Student: What is the target, and where does the binder sit?

Tutor: It is a bacterial YbhB/YbcL family protein, resembling Raf kinase inhibitor protein. The site comprises an exposed strand edge, the hydrophobic patch beside it and nearby loops. All structures and binding effects here are computed predictions, with no laboratory measurement behind them.

Student: The target sequence is: MTFSAYGQDVSPGLAWSGVPTGTQSLALLMEDPDAPAGHPFVHWVAWNIAPDLAELPGAVPPVPQVPDLMTLRQGRNTRGSIGYFGPRPPVGDEAHRYHFQLFALDTVLDIVPGSNREDLLAAMEGHVLASGELVGTYAQPQPPTQ

The starting design, a 79-residue minibinder, is: QLRLEPYDSAEARRVLRALPHATVLDLRPDPDADGDDDGNYAYIVTLRFADGTVRTVTIRARSEAMMRYYLRPIRRAAQ

The predicted pose of the binder on its target:
Amino acid sequence: MTFSAYGQDVSPGLAWSGVPTGTQSLALLMEDPDAPAGHPFVHWVAWNIAPDLAELPGAVPPVPQVPDLMTLRQGRNTRGSIGYFGPRPPVGDEAHRYHFQLFALDTVLDIVPGSNREDLLAAMEGHVLASGELVGTYAQPQPPTQ
Amino acid sequence: QLRLEPYDSAEARRVLRALPHATVLDLRPDPDADGDDDGNYAYIVTLRFADGTVRTVTIRARSEAMMRYYLRPIRRAAQ
């Protein structure tokens, strides 16, 4: 998986398959569960993804309601902003692991735009028909040797 | 259950970005629905440009919903 260089906040393109019959919406959560503060660093919260979409494009706009993806909603990441916040591991660290979790839900969620990870998890409880995970790794490029 | 994977949507966007702004006259799937190894289907798009020229281009996307999303910027400026 390729992330933006130098901590740019451009979301990656993602695709999926295996959406169960009865799915009414999908939700997505990206987080680094091994962040130093003893709790996950949340990089992306999204919900009400249309079940027939089969992909999200790269560079989803960082807004609570994405007009061109009419049902899609985005929430607050740990930085306090809306939408995707890219990996920023320290230069020289081993690659950090970033977990993208996708959930197929039997309902459309009625949580306010700008909700966070905990709001999403609470709203999904009892509605998850299926889930999937993709683990991406990223380390800052080392400076070129001259 | 769900299979989630990285996907580079840049090809469809690159093809469309290289075109002048246009009105979309027609969008339909290729009758063969010939999916590729990445799960893309071919869509036949008929475009009318500001100079009256009409062209048909084939663009790949994973769904019709995503093809309509990619086409939004090209249409908007043709108004």
């Amino acid at each position: 998986m390729t992330f933006s260089a130098y901590g740019q906040d451009v979301s990656p393109g993602l695709a999926w398959s295996g959406v169960p019959t009865g799915t009414q919406s999908l939700a997505l959560l990206m987080e680094d569960p091994d962040a130093p503060a003893g709790h996950p660093f949340v990089h992306w919260v999204a919900w009400n993804i249309a079940p027939d979409l089969a992909e999200l494009p790269g560079a989803v706009p960082p807004v609570p309601q994405v007009p061109d993806l009419m049902t899609l909603r985005q929430g607050r990441n740990t930085r306090g902003s809306i939408g995707y916040f890219g990996p920023r591991p320290p230069v020289g660290d081993e690659a950090h692991r970033y977990h993208f979790q996708l959930f197929a839900l039997d309902t459309v969620l009625d949580i306010v735009p700008g909700s966070n990870r905990e709001d999403l998890l609470a709203a999904m409880e009892g509605h998850v028909l299926a889930s999937g995970e993709l683990v991406g790794t990223y380390a800052q490029p080392q400076p070129p040797t001259q | 259950q769900l299979r989630l994977e990285p996907y580079d949507s840049a090809e469809a966007r690159r093809v469309l970005r290289a075109l002048p702004h246009a009105t979309v006259l027609d969008l339909r799937p290729d009758p063969d629905a010939d999916g590729d190894d990445d799960g893309n289907y071919a869509y036949i798009v008929t475009l009318r440009f500001a100079d009256g020229t009409v062209r048909t281009v084939t663009i790949r996307a994973r769904s019709e919903a995503m093809m309509r999303y990619y086409l939004r910027p090209i249409r908007r400026a043709a108004q």

Taking the start as our baseline, is binder mutation M66->W better, worse or equivalent?

Tutor: A worse binder is predicted. M66, in the binder's second helix, rests against target L53, E55 and P57. The variant cannot be placed reliably, but a rigid indole may fit poorly where flexible methionine lies.

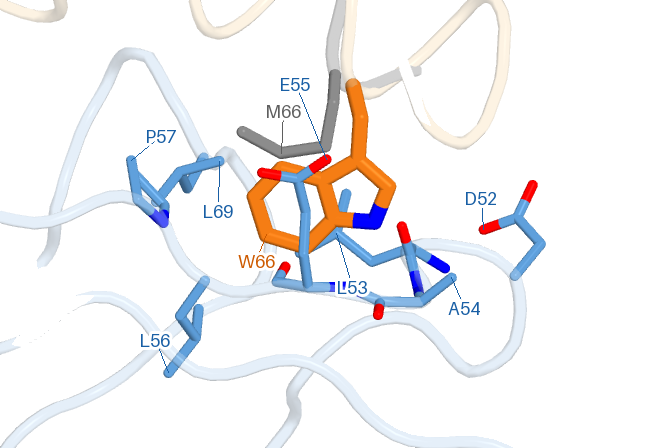
M66->W overlaid on the earlier pose near target L53, E55 and P57, with the old side chain gray, the new one orange and target residues blue. Throughout, dashed lines are the polar contacts of just the one model drawn; only those that persist from model to model count as bonds in the text.

Student: Imagine changing only E5->R. How would affinity compare?

Tutor: Predicted affinity is higher. Both residues, in the binder's first strand, touch target A15 and form a backbone hydrogen bond with it, so contacts don't explain the gain. Positive charge may suit this acidic target. R5 joins the baseline.

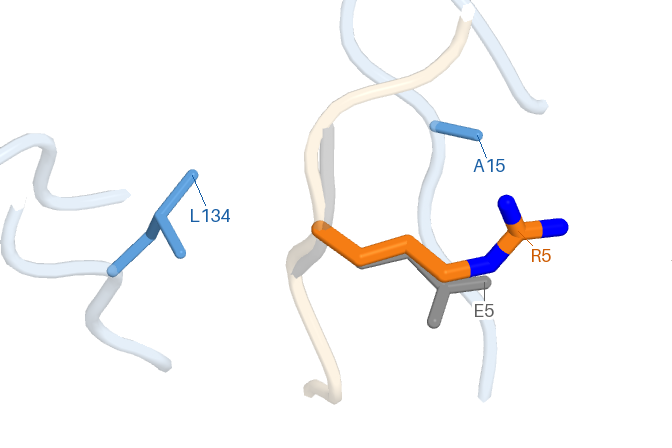
E5->R beside target A15 and L134.

Student: Would swapping in Y7->W improve our hit?

Tutor: No, it is a predicted setback. Y7, in the loop after that strand, bonds through its backbone to target G13 and lies against L14, A15 and E55. Tryptophan keeps all this and adds a hydrogen bond to E55, so the cause is unclear; its shape may fit less well.

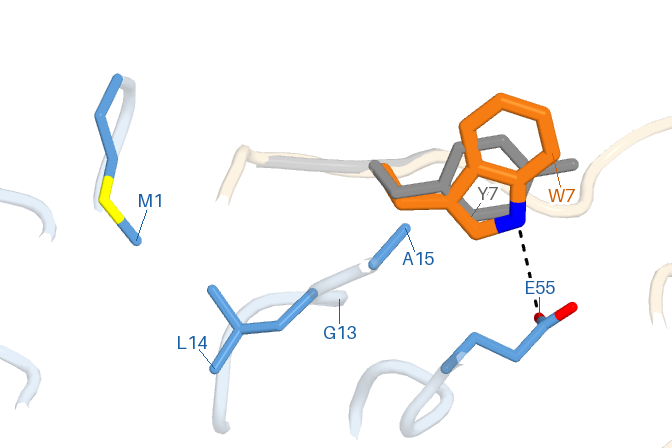
Y7->W near target G13, L14, A15 and E55.

Student: Does Y7->L cost us anything?

Tutor: Yes, a large loss of binding is predicted, with no dependable pose. Leucine probably cannot reproduce the way tyrosine's flat, polar-tipped ring covers target L14, A15 and E55.

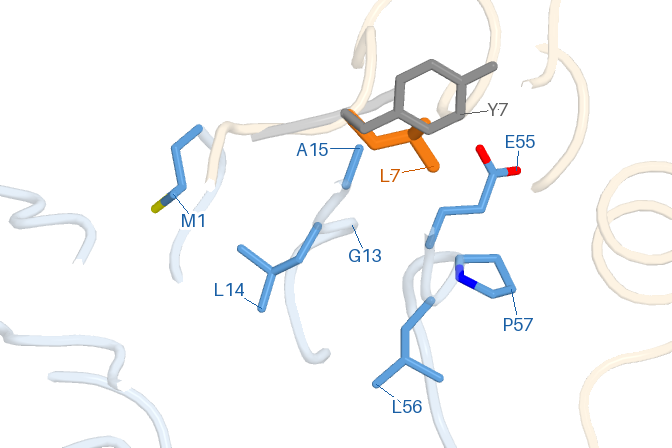
Y7->L near target L14, A15 and E55.

Student: Could L2->M give a tighter hold?

Tutor: No, the modelled hold stays similar. Near the binder's N-terminus, either side chain nestles among target V19, L102, F103, A104 and A130, with a backbone bond to S131. Binder L4 also picks up target E133. The pocket seems to accept either hydrophobic residue, and L2 stays.

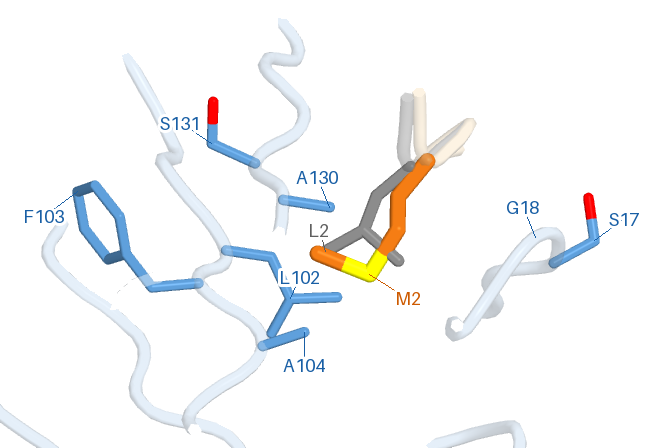
L2->M among target L102, F103, A104, A130 and S131.

Student: Would the L4->R variant lose grip?

Tutor: Yes, its predicted grip loosens sharply, and its placement is uncertain. L4 points from the first strand into target W16, F100, L102 and L134. Burying a charge among those nonpolar side chains is likely to be costly.

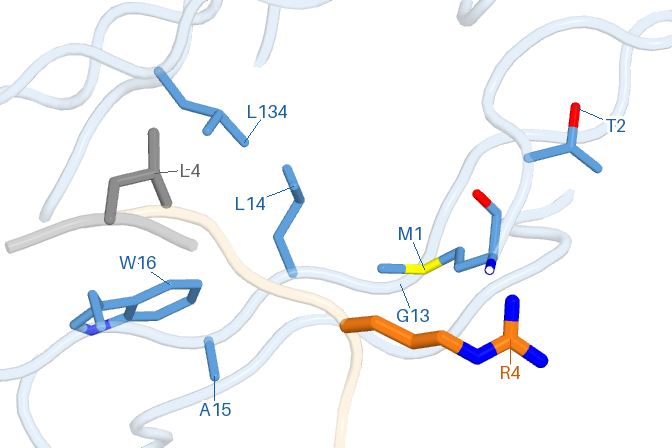
L4->R overlaid on the earlier pose near target W16 and L134.

Student: How does Y69->F rate against the baseline?

Tutor: It is predicted to bind worse. Y69, in the second helix, leans on target P57, D68 and L69. Its hydroxyl may suit the polar surroundings of D68, though it shows no hydrogen bond and the variant has no trustworthy pose to inspect.

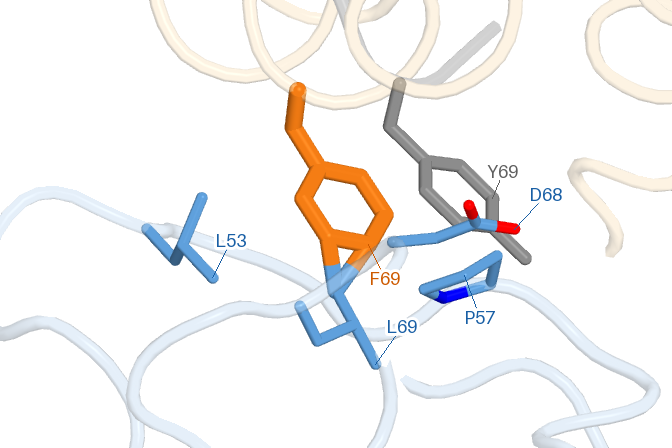
Y69->F near target P57, D68 and L69.

Student: Suppose the only difference is A61->Y. What happens to affinity?

Tutor: Computed affinity is lower. A61, in the fourth strand, makes no consistent target contact, and the variant's position is unresolved. A large ring might crowd the binder's neighbouring loop, but that is conjecture.

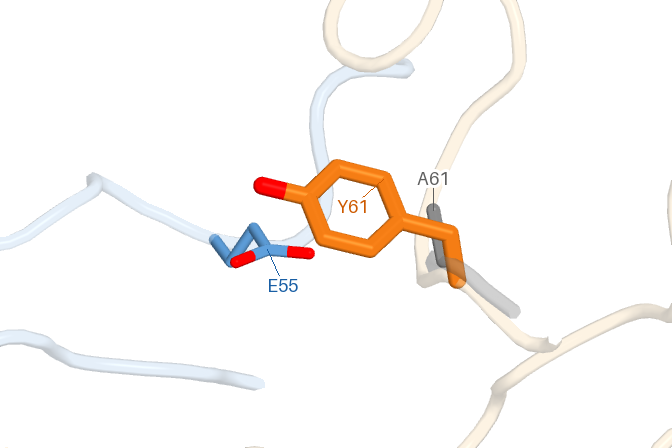
A61->Y overlaid on the earlier pose near target E55.

Student: Would L4->I be an improvement?

Tutor: No, the predicted change is lateral. Isoleucine keeps target L102 and L134, loses W16 and F100, and gains E133. Given arginine's result, nonpolar character seems more important here than exact shape. We keep L4.

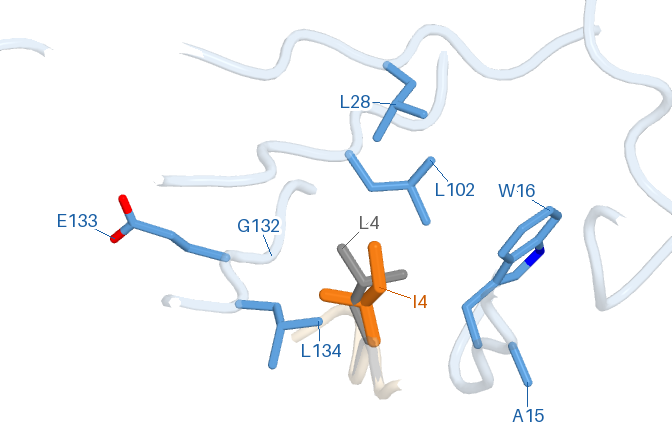
L4->I among target W16, L102, E133 and L134.

Student: Is there a binding cost to A65->G?

Tutor: No, it gains binding in the prediction. Both residues only graze target L53 from the second helix, and binder Y70 loses its packing against target E55. These contacts don't explain the gain, and glycine usually destabilizes helices. G65 is carried forward.

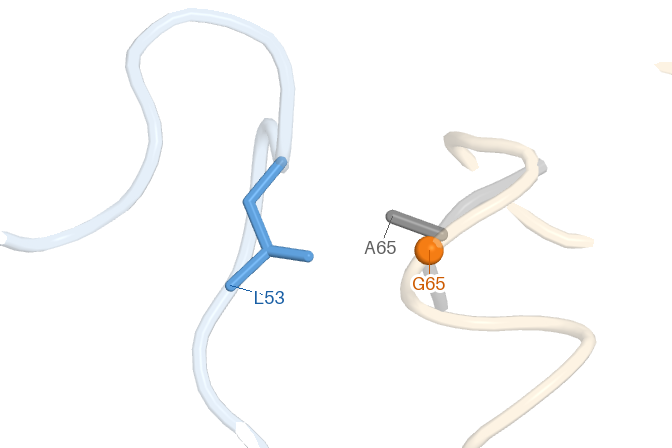
A65->G beside target L53.

Student: Might Q1->D tighten the hold?

Tutor: Yes, a tighter hold is predicted. The binder's first residue just brushes target S17, G18 and S131 before and after, so no new interaction accounts for it. D1 enters the baseline.

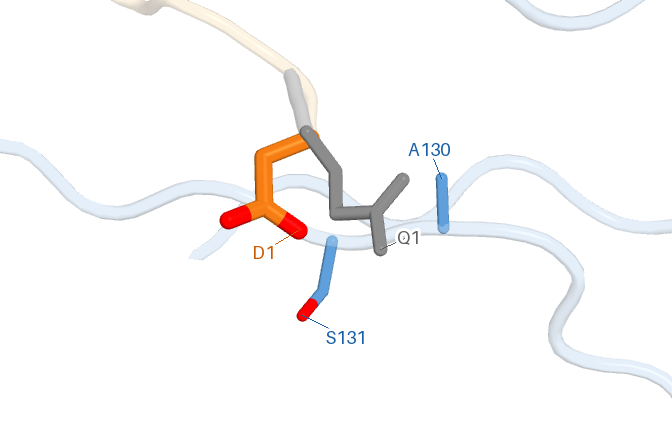
Q1->D near target A130 and S131.

Student: Would R5->N weaken the grip?

Tutor: Yes, the modelled grip is far looser, with no reliable pose. R5 pairs with target A15, as glutamate did. Both are long and suit strands better than asparagine, which may unsettle that pairing.

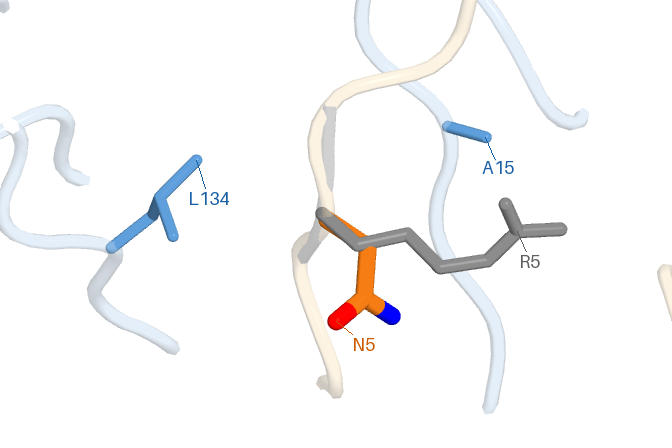
R5->N beside target A15 and L134.

Student: Take S9->N and R72->E together: better, worse or equivalent?

Tutor: A better binder is predicted, and both are kept. Loop position 9 skims target E55 either way. In the second helix, R72 forms a salt bridge with target D68, whereas E72 sits against it with like charge. That would normally be unfavorable, so the gain is unexplained, and neither mutation can be credited alone.

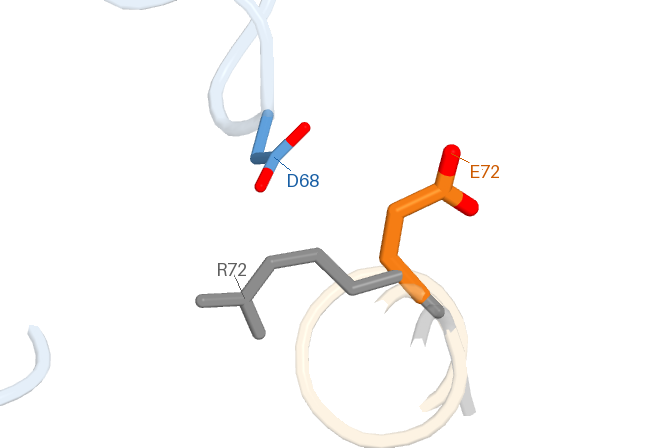
R72->E beside target D68.

Student: How would affinity compare with only Y7->F?

Tutor: It is predicted to be much lower, although the backbone bond to target G13 and contacts with L14, A15 and E55 persist. The hydroxyl seems to matter in a way these contacts don't capture. A polar group near E55 might also explain why tryptophan loses less than leucine or phenylalanine.

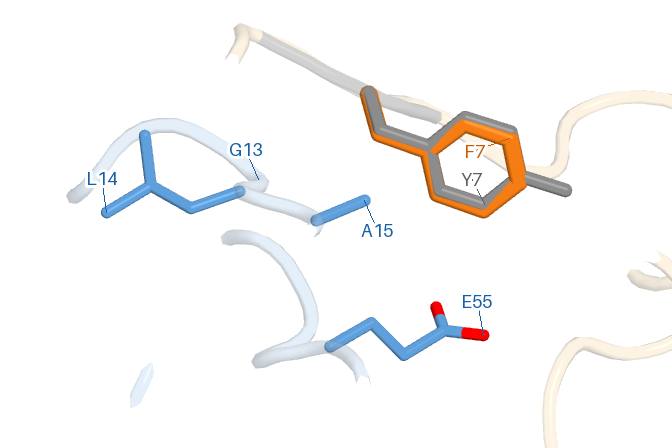
Y7->F near target G13, L14, A15 and E55.

Student: Would switching to Y41->V improve things?

Tutor: No, it is a sideways move in the prediction. Neither residue engages the target steadily from the third strand, and valine suits strands. Binder Y70 regains packing against target E55 without evident benefit. Y41 stays.

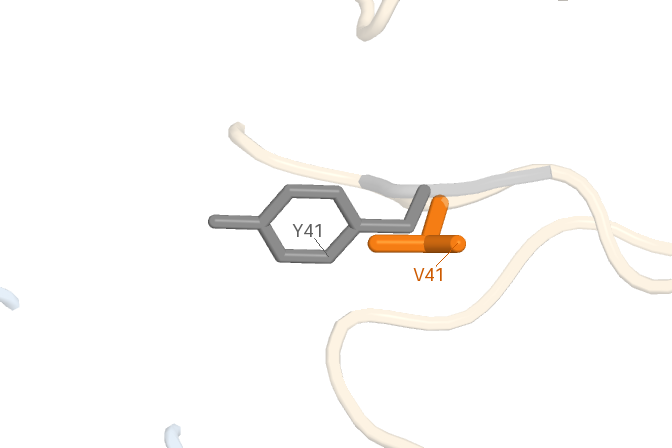
Y41->V, with no target residue close enough to draw.

Student: Do I59->V and M67->V together cost any binding?

Tutor: No, predicted binding holds. These positions, in the fourth strand and second helix, lack lasting target contacts before and after. Binder R62 gains a backbone bond to target E55, but the baseline is unchanged.

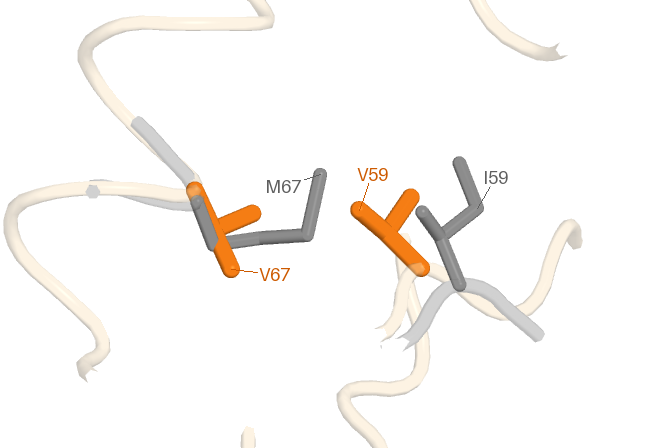
I59->V and M67->V, with no target residue close enough to draw.

Student: Could R13->P make the hold tighter?

Tutor: No, a much looser hold is predicted. Neither residue has a steady target contact here, but proline may distort the first helix and shift the binder. Binder R3 loses a hydrogen bond to target S17 and E72 leaves D68, while binder N9 and R62 gain bonds to target E55.

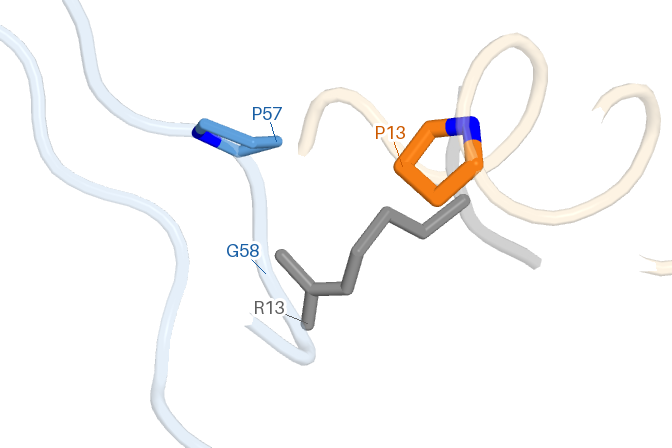
R13->P near target P57 and G58, with the old binder overlaid on the new pose.

Student: Would I59->V alone lose grip?

Tutor: No, the expected grip stays the same. Neither side chain engages the target, and trimming a methyl group preserves a branched, strand-friendly residue. We retain I59.

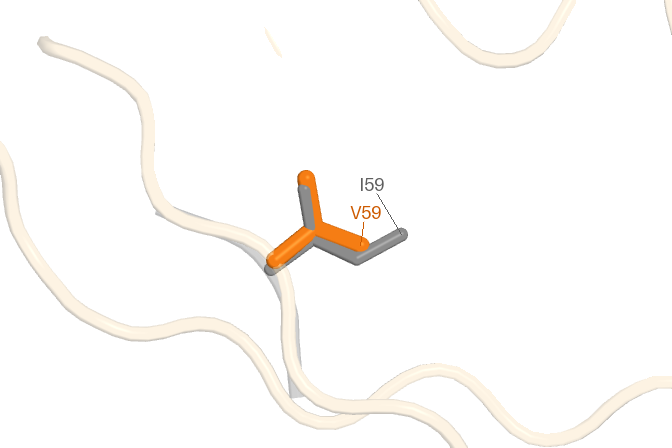
I59->V, with no target residue close enough to draw.

Student: What is the verdict on R62->Y?

Tutor: A far worse binder is predicted. From the loop before the second helix, R62 hydrogen-bonds to the backbone of target W16 and A54. Tyrosine still touches A15, A54 and E55 and adds a backbone bond to E55, but loses both original bonds, and binder E72 leaves target D68. Arginine's several donors probably bridge the target's strand and loop as tyrosine cannot.

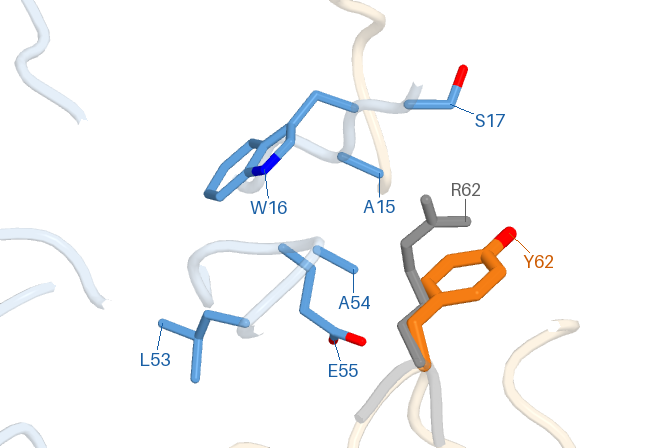
R62->Y among target A15, W16, A54 and E55.

Student: Which design comes out best overall?

Tutor: The one carrying Q1->D, E5->R, S9->N, A65->G and R72->E. It is predicted to bind far better than the start, with a confidently modelled interface.

Its sequence is: DLRLRPYDNAEARRVLRALPHATVLDLRPDPDADGDDDGNYAYIVTLRFADGTVRTVTIRARSEGMMRYYLEPIRRAAQ

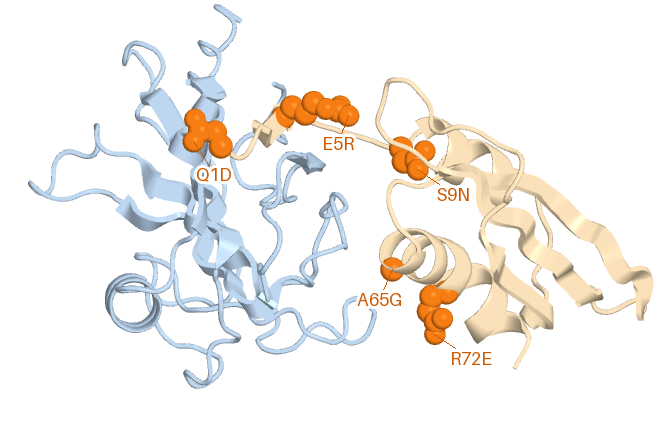
The final complex, with the target pale blue, the binder pale orange and side chains that differ from the start as orange spheres.

Student: So what does this target want from a binder?

Tutor: The predictions favor a strand running along its exposed edge, with binder residues 2, 3, 5 and 7 making backbone bonds to target S131, S17, A15 and G13. Positions 2 and 4 call for hydrophobic side chains beside target L102: leucine or methionine at 2, leucine or isoleucine at 4. Arginine fares best of those tried at 5, and tyrosine at 7.

Across the target's loops, they favor binder R62 reaching the backbone of W16 and A54, M66 against L53 and P57, and Y69 beside D68 and L69. Binder Y70 bonds to target E55 and R76 forms a salt bridge with D68, though neither is varied. D1, G65 and the N9/E72 pair are favored without a clear explanation.

The predictions argue against arginine at 4, asparagine at 5, proline at 13, bulky rings at 61, 62 or 66, and removing the hydroxyl from Y7 or Y69.